The target is an Fe-S metabolism associated domain-containing protein from a Euryarchaeota archaeon, possibly a single domain of it. The site is a largely helical surface with neighboring loops, where hydrophobic and charged side chains lie close together.

Target sequence: MNEQLDAAIKEFMDLEDPMEKYELLFEYADELDELETSLWSDETRVSGCQSEVHILLNFSGNTGAHLRGAADAMIMQGLISLIAIALEGLHPKEVANFEPTFLETIGIQNSLTPSRSNGLRSLIRTIQDIGKMAI

Starting design, an 84-residue minibinder: MTKYEKAIERLEELKEKGQSNPIDFLEARFLLVKQLNDLIEETGSEIAKKLLKEAKATKVSQVDKLLKLMKKHEKEIKKYEALI

Co-folded model of the target and the binder:
Amino acid sequence: MNEQLDAAIKEFMDLEDPMEKYELLFEYADELDELETSLWSDETRVSGCQSEVHILLNFSGNTGAHLRGAADAMIMQGLISLIAIALEGLHPKEVANFEPTFLETIGIQNSLTPSRSNGLRSLIRTIQDIGKMAI
Amino acid sequence: MTKYEKAIERLEELKEKGQSNPIDFLEARFLLVKQLNDLIEETGSEIAKKLLKEAKATKVSQVDKLLKLMKKHEKEIKKYEALI
């Protein structure tokens, strides 16, 4: 587990108030390496999300995975940002087996609407599929 | 579109629907606070400092009050935004 992800998890776990957790999530949303709207396409769109979610996951031979993304809801953009931190530098095989259990640990996942929970699941599967194709 | 403009748009949506969704309000307030902090850091804007104080004190039941204040000062805020 990388140090940046560990620090983020600790930040969330230090907060008891769910509204404070959302505000922290929004700060992470603002830090996402955003995929500009001009780059949005059918290829970047995550299928199965009711809201508009786009990702671009690239692998560099020397630096590994880098996730860019965007969402029309800040909650989803914040989740993408945390996932981007978790994926940074990973090998495609690691991305293919990615399981973001930390999302339950930080206490955000239980407050998601069913639609957002389904969208998150679709996002994770899409990421895993991209990792499998890059092996 | 600036975070200030996005915040206005989201607060107008909340007002029009007549719904008090606390998470949607937190999102709009976050956008506003972030933009105002940037303006204060880069320009020292006194109107941004005033708006920041009001934004932090505003509750979800006060969307209309905050929206009116934001629109009242929008032209001056845009002048500062043009400086950065």

All structures and outcomes here come from a structure prediction model, and no binding has been measured. Each step mutates the best design so far and is compared with it; only improvements are kept.

What happens with R10V, in the binder's first helix?

Result: The modelled interaction is essentially unchanged. The binder has no reliable placement with either arginine or valine, so there are no contacts to compare.

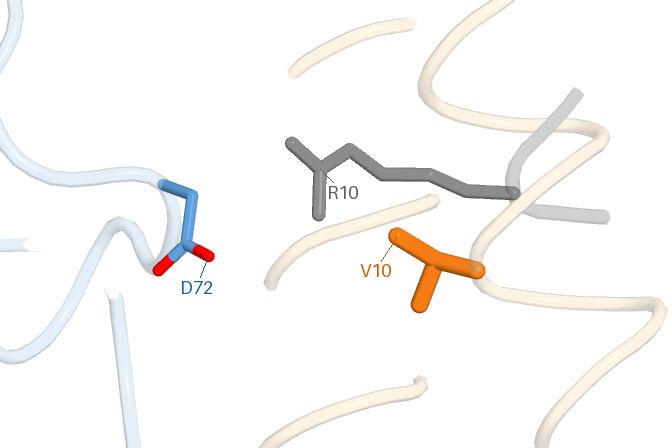
R10V near target D72, with the old side chain in gray, the new one in orange and target residues in blue. In every panel, a dashed line is a polar contact in that particular model; the text counts only contacts that most of the models share.

What does L26Q do in the binder's second helix?

Result: By the model, binding is about as likely as before. Trading leucine for a polar amide leaves the binder's position just as uncertain.

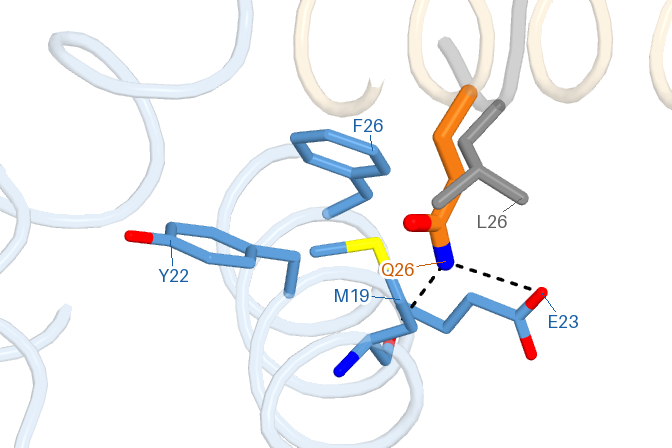
L26Q with target M19, Y22, E23 and F26.

How does R29D, a charge reversal on the same helix, fare?

Result: It is predicted to destabilize the complex. Neither version docks convincingly, so contacts cannot explain the drop, though the target's acidic residues might disfavor added negative charge.

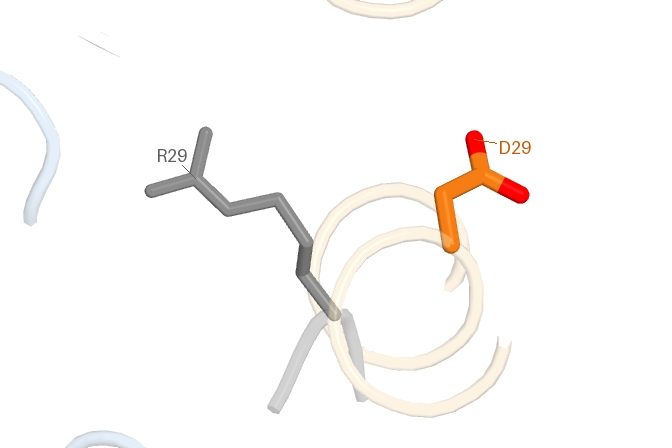
R29D, with the old binder laid onto the new pose and no target residue close enough to draw.

What about L26M?

Result: The modelled interaction gets stronger, and M26 is kept. The binder now settles into a defined position, with the methionine against target M19 and E23. A flexible, unbranched hydrophobic chain may fit here better than branched leucine or polar glutamine.

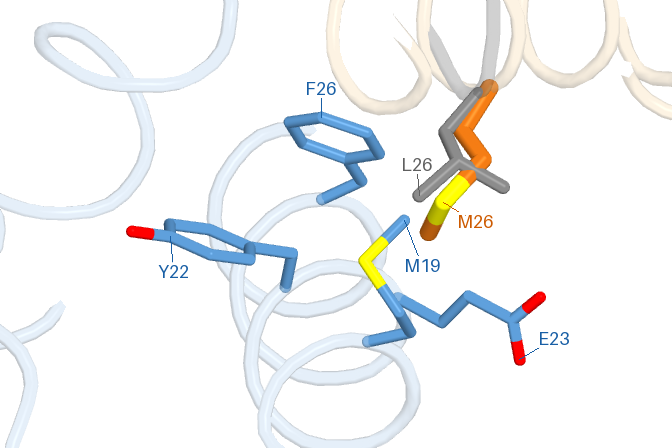
L26M with target M19, Y22, E23 and F26.

What follows from E27R, at the binder's next position?

Result: The design is far less likely to bind, by the model. Binder E27 rests against target F26 and M74 and hydrogen bonds to the M74 backbone. Arginine cannot accept such a bond, which may be why the placement becomes unreliable.

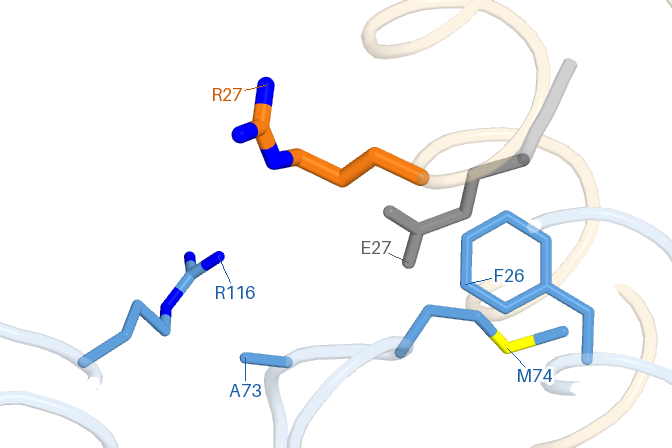
E27R with target F26, A73, M74 and R116.

What does adding a hydroxyl through F30Y do?

Result: This is predicted to stabilize the complex, and Y30 carries forward. The tyrosine keeps phenylalanine's packing with target F26, E27 and M74 and adds a hydrogen bond to target D30, the probable source of the gain. Elsewhere, binder K6 loses its salt bridge with target D72.

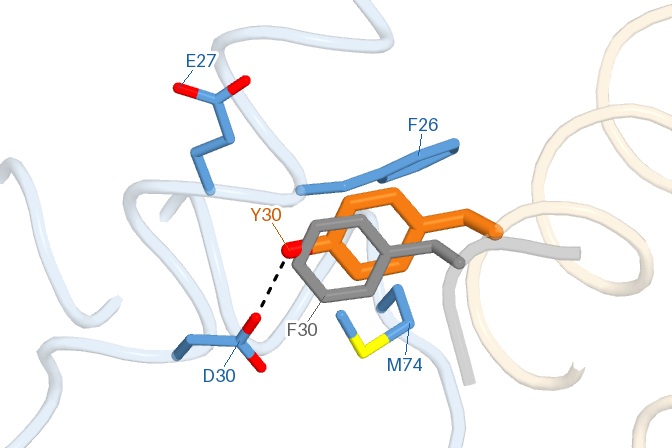
F30Y with target F26, E27, D30 and M74.

How does the complex respond to R10E?

Result: The modelled interaction gets much weaker. Binder R10 hydrogen bonds to the backbone of target D72, despite lying near the like charge of target R116. Glutamate cannot donate that bond and may repel D72, and the docking becomes uncertain. The earlier neutral result with valine came from a design with no defined interface to lose.

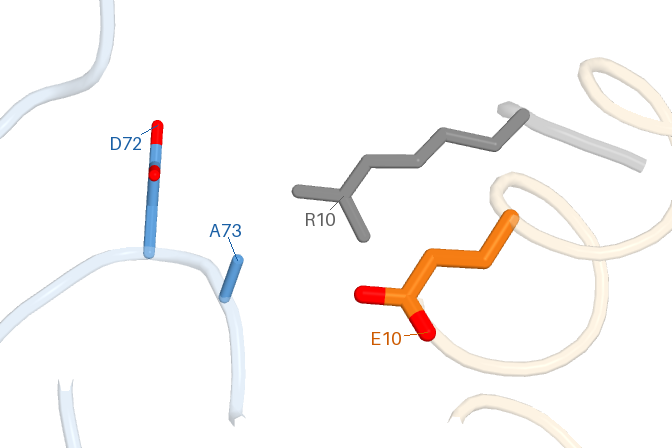
R10E laid onto the earlier design's pose, with target D72 and A73.

What is the effect of L31Y, in the binder's second helix?

Result: A large destabilization is predicted. Binder L31 packs against target M74, whereas with tyrosine the model cannot place the binder confidently. The ring is probably too bulky for this spot.

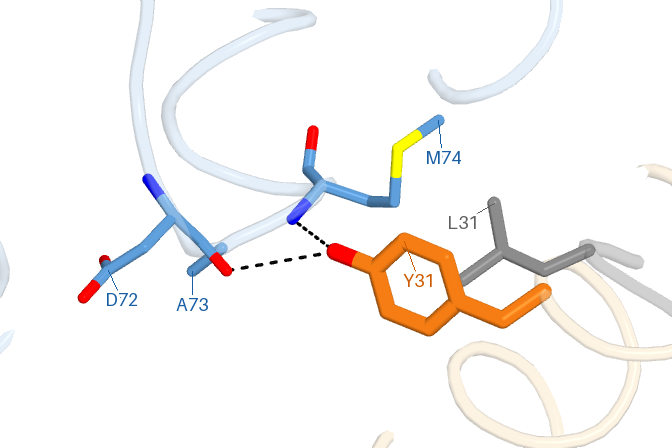
L31Y with target D72, A73 and M74.

What about L39F and K71D together, in the binder's second and fourth helices?

Result: The design is more likely to bind, by the model, and both mutations stay. Neither position touches the target consistently before or after, so contacts do not explain the gain, and neither mutation can be credited alone.

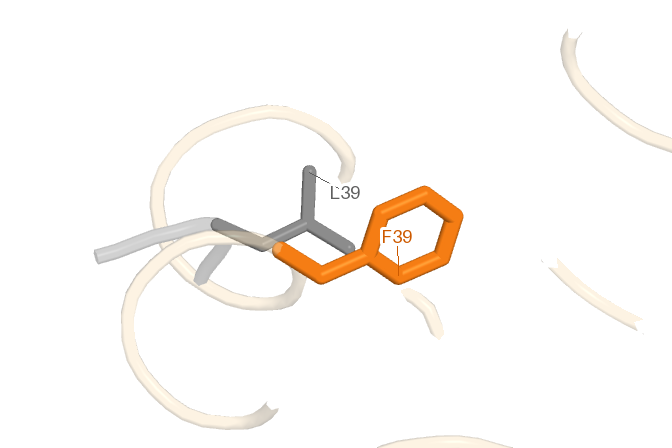
L39F, with no target residue close enough to draw.

How does E27R fare in this updated design?

Result: Again the modelled interaction weakens sharply. Binder E27 by now also touches target A73 and forms a salt bridge with target R116. Arginine would face a like charge and forfeit the backbone hydrogen bond, and no dependable pose remains.

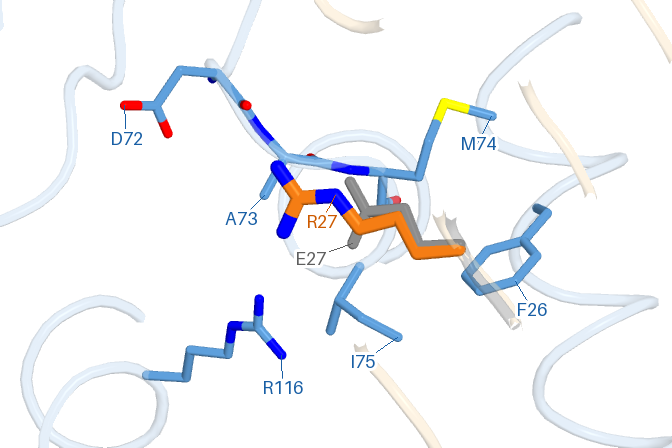
E27R laid onto the earlier design's pose, with target F26, D72, A73, M74, I75 and R116.

What does K3E do near the start of the binder?

Result: It is predicted to destabilize the complex severely. Binder K3 forms a salt bridge with target E34, hydrogen bonds to target Q77 and the A71 backbone, and lies along D72 and M74. With glutamate the placement is uncertain, probably because an acid cannot replace the amine in this acidic corner.

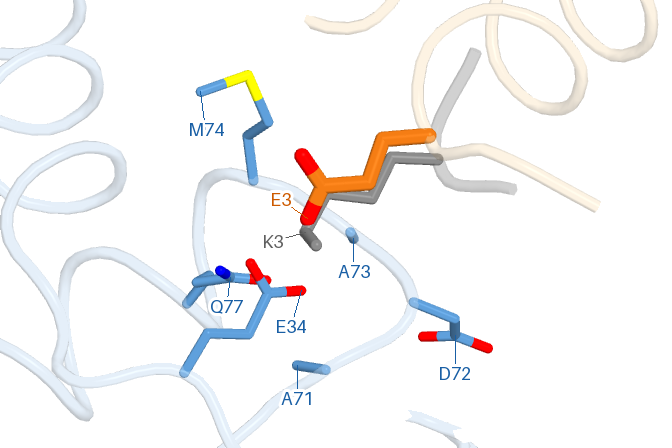
K3E with target E34, A71, D72, A73, M74 and Q77.

What happens when E27G removes a side chain altogether?

Result: Binding becomes much less likely, by the model. Glycine only grazes target F26 and M74, and the backbone hydrogen bond and R116 salt bridge disappear. Binder K3 also loses both its hydrogen bonds, suggesting that position 27 steadies the wider interface.

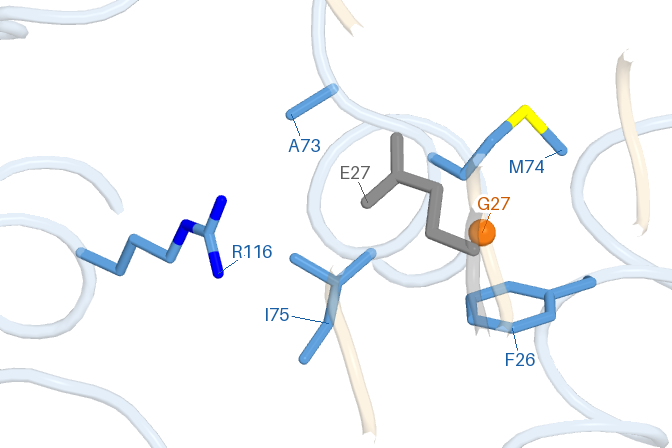
E27G with target F26, A73, M74, I75 and R116.

And K3V combined with E27G?

Result: The modelled interaction is far weaker, with no trustworthy docking. Valine cannot make lysine's salt bridge or hydrogen bonds, but E27G is very damaging alone, so the cost of K3V cannot be separated out.

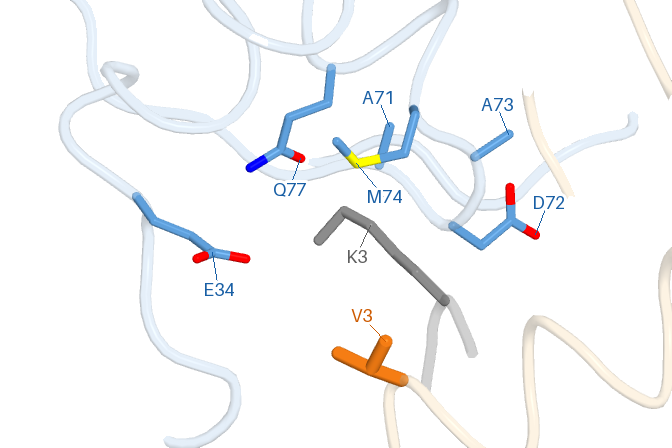
K3V laid onto the earlier design's pose, with target E34, A71, D72, A73, M74 and Q77.

Where does E27M lead?

Result: The complex is predicted to be much less stable. Methionine has roughly glutamate's reach but no carboxylate for the target's M74 backbone or R116, and the binder loses its defined position. Hydrophobic bulk seems insufficient here.

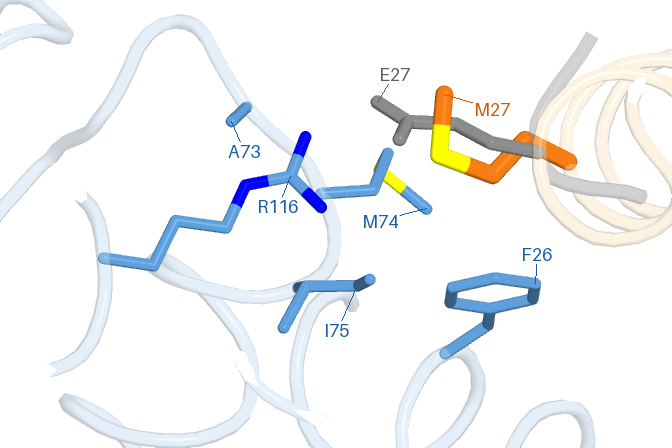
E27M with target F26, A73, M74, I75 and R116.

What about lysine, in E27K?

Result: By the model, this design is far less likely to bind. As with arginine, a positive hydrogen bond donor replaces an acceptor near target M74 and R116, plausibly explaining why no clear pose emerges.

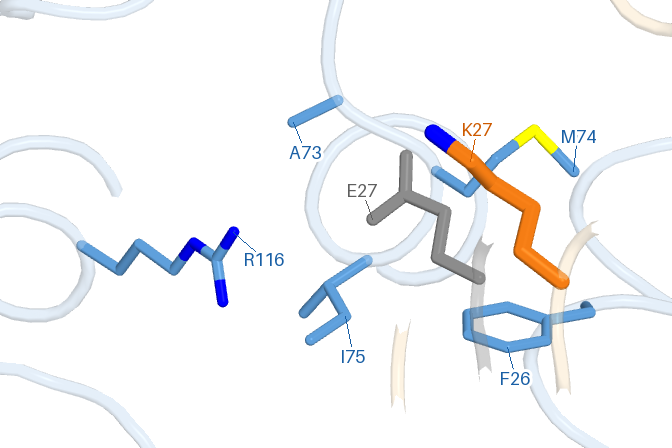
E27K with target F26, A73, M74, I75 and R116.

What does shortening the side chain with E27D do?

Result: The modelled interaction gets stronger, and D27 is kept. Aspartate still touches target M74 and hydrogen bonds to its backbone but gives up the R116 salt bridge, so the backbone bond appears to matter more. Binder M26 gains packing with target Y22 and F26, perhaps because the shorter acid lets the helix sit closer, while binder K3 loses its contacts with target M74 and Q77.

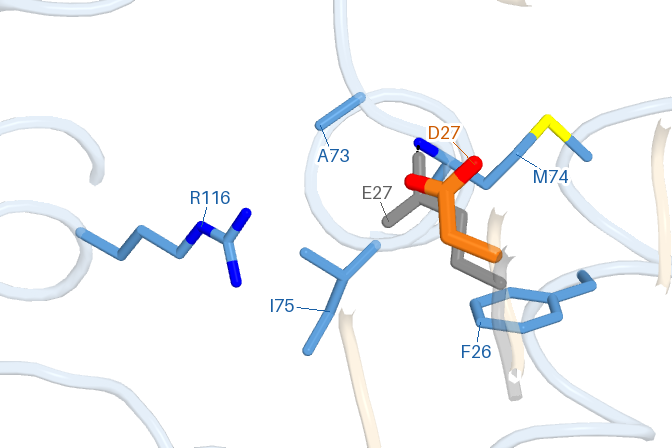
E27D with target F26, A73, M74, I75 and R116.

How does D24E, which lengthens an acid in the binder's second helix, fare?

Result: It is predicted to stabilize the complex and joins the best design so far. Glutamate preserves aspartate's salt bridge with target R116, and its extra methylene probably enables the new packing against target I75 and T113. Binder N21 also gains a hydrogen bond to the target's S111 backbone.

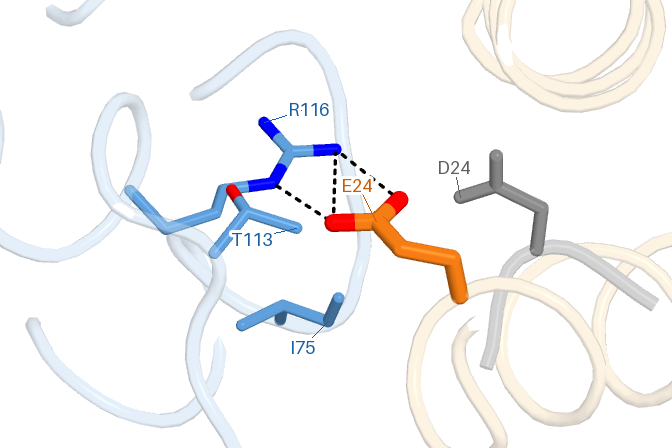
D24E with target I75, T113 and R116.

What comes of D27I?

Result: The modelled interaction gets much weaker. Binder D27 now hydrogen bonds to the backbone of both target M74 and I75. Isoleucine still touches target F26 and M74 but makes neither bond, and binder R10 loses its bond to the target's D72 backbone. Again, packing does not seem to substitute for the carboxylate.

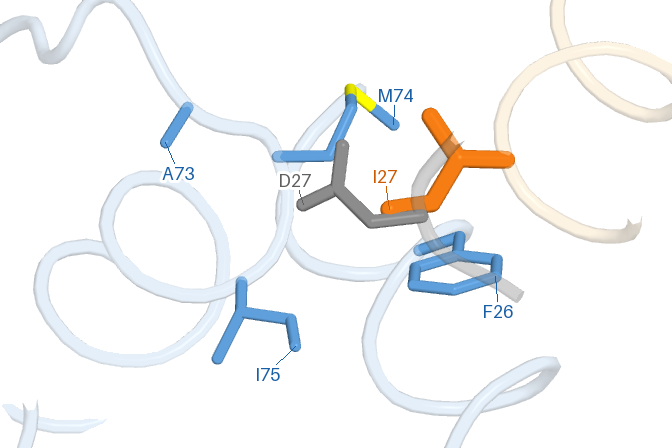
D27I with target F26, A73, M74 and I75.

What is the effect of E24I?

Result: The design is much less likely to bind, by the model, and its placement becomes uncertain. Isoleucine could in principle pack against target I75 and T113, but it cannot pair with R116 as both acids do, which is the likely cause.

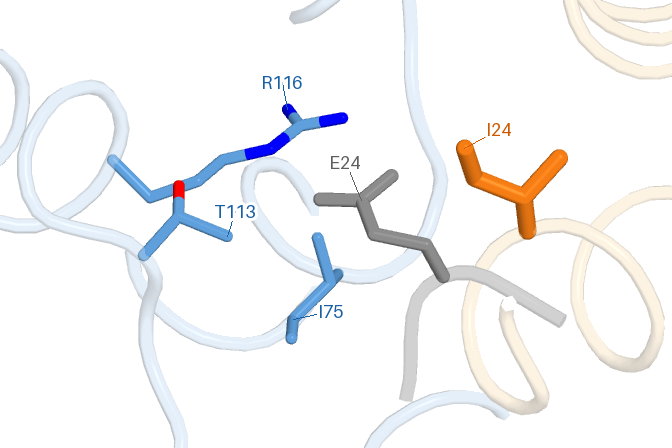
E24I with target I75, T113 and R116.

The best design overall carries D24E, L26M, E27D, F30Y, L39F and K71D. It has a confidently modelled interface and is predicted to be far more likely to bind than the starting design.

Final sequence: MTKYEKAIERLEELKEKGQSNPIEFMDARYLLVKQLNDFIEETGSEIAKKLLKEAKATKVSQVDKLLKLMDKHEKEIKKYEALI

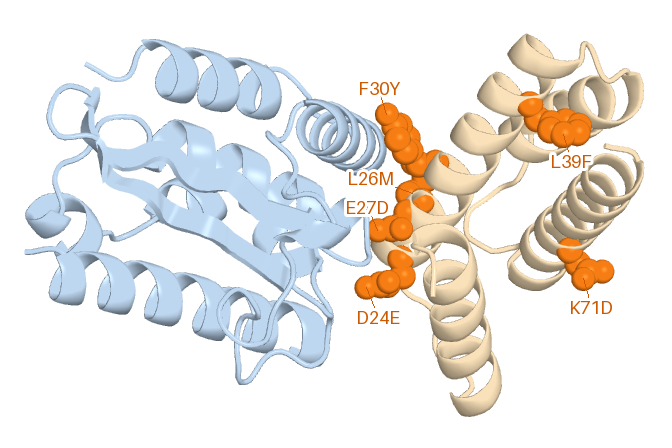
The final complex, with the target in pale blue, the binder in pale orange and the side chains that differ from the start as orange spheres.

The predictions favor an interface carried by the binder's second helix. Position 27 needs an acid, preferably aspartate, to hydrogen bond to the target's M74 and I75 backbone. Position 24 does best with glutamate, which pairs with target R116 while packing against I75 and T113. Around them, methionine at 26 covers target M19, Y22, E23 and F26, tyrosine at 30 combines packing with a hydrogen bond to target D30, and leucine at 31 fits against target M74.

Positive side chains are favored along the edges: binder K3 beside target E34 and the A71 backbone, R10 at the target's D72 backbone, and R29, which pairs with target E23 in the final model. The changes to avoid, by the model, are acids at binder positions 3, 10 and 29, a basic or hydrophobic residue or glycine at 27, isoleucine in place of the acid at 24, and a ring as large as tyrosine at 31.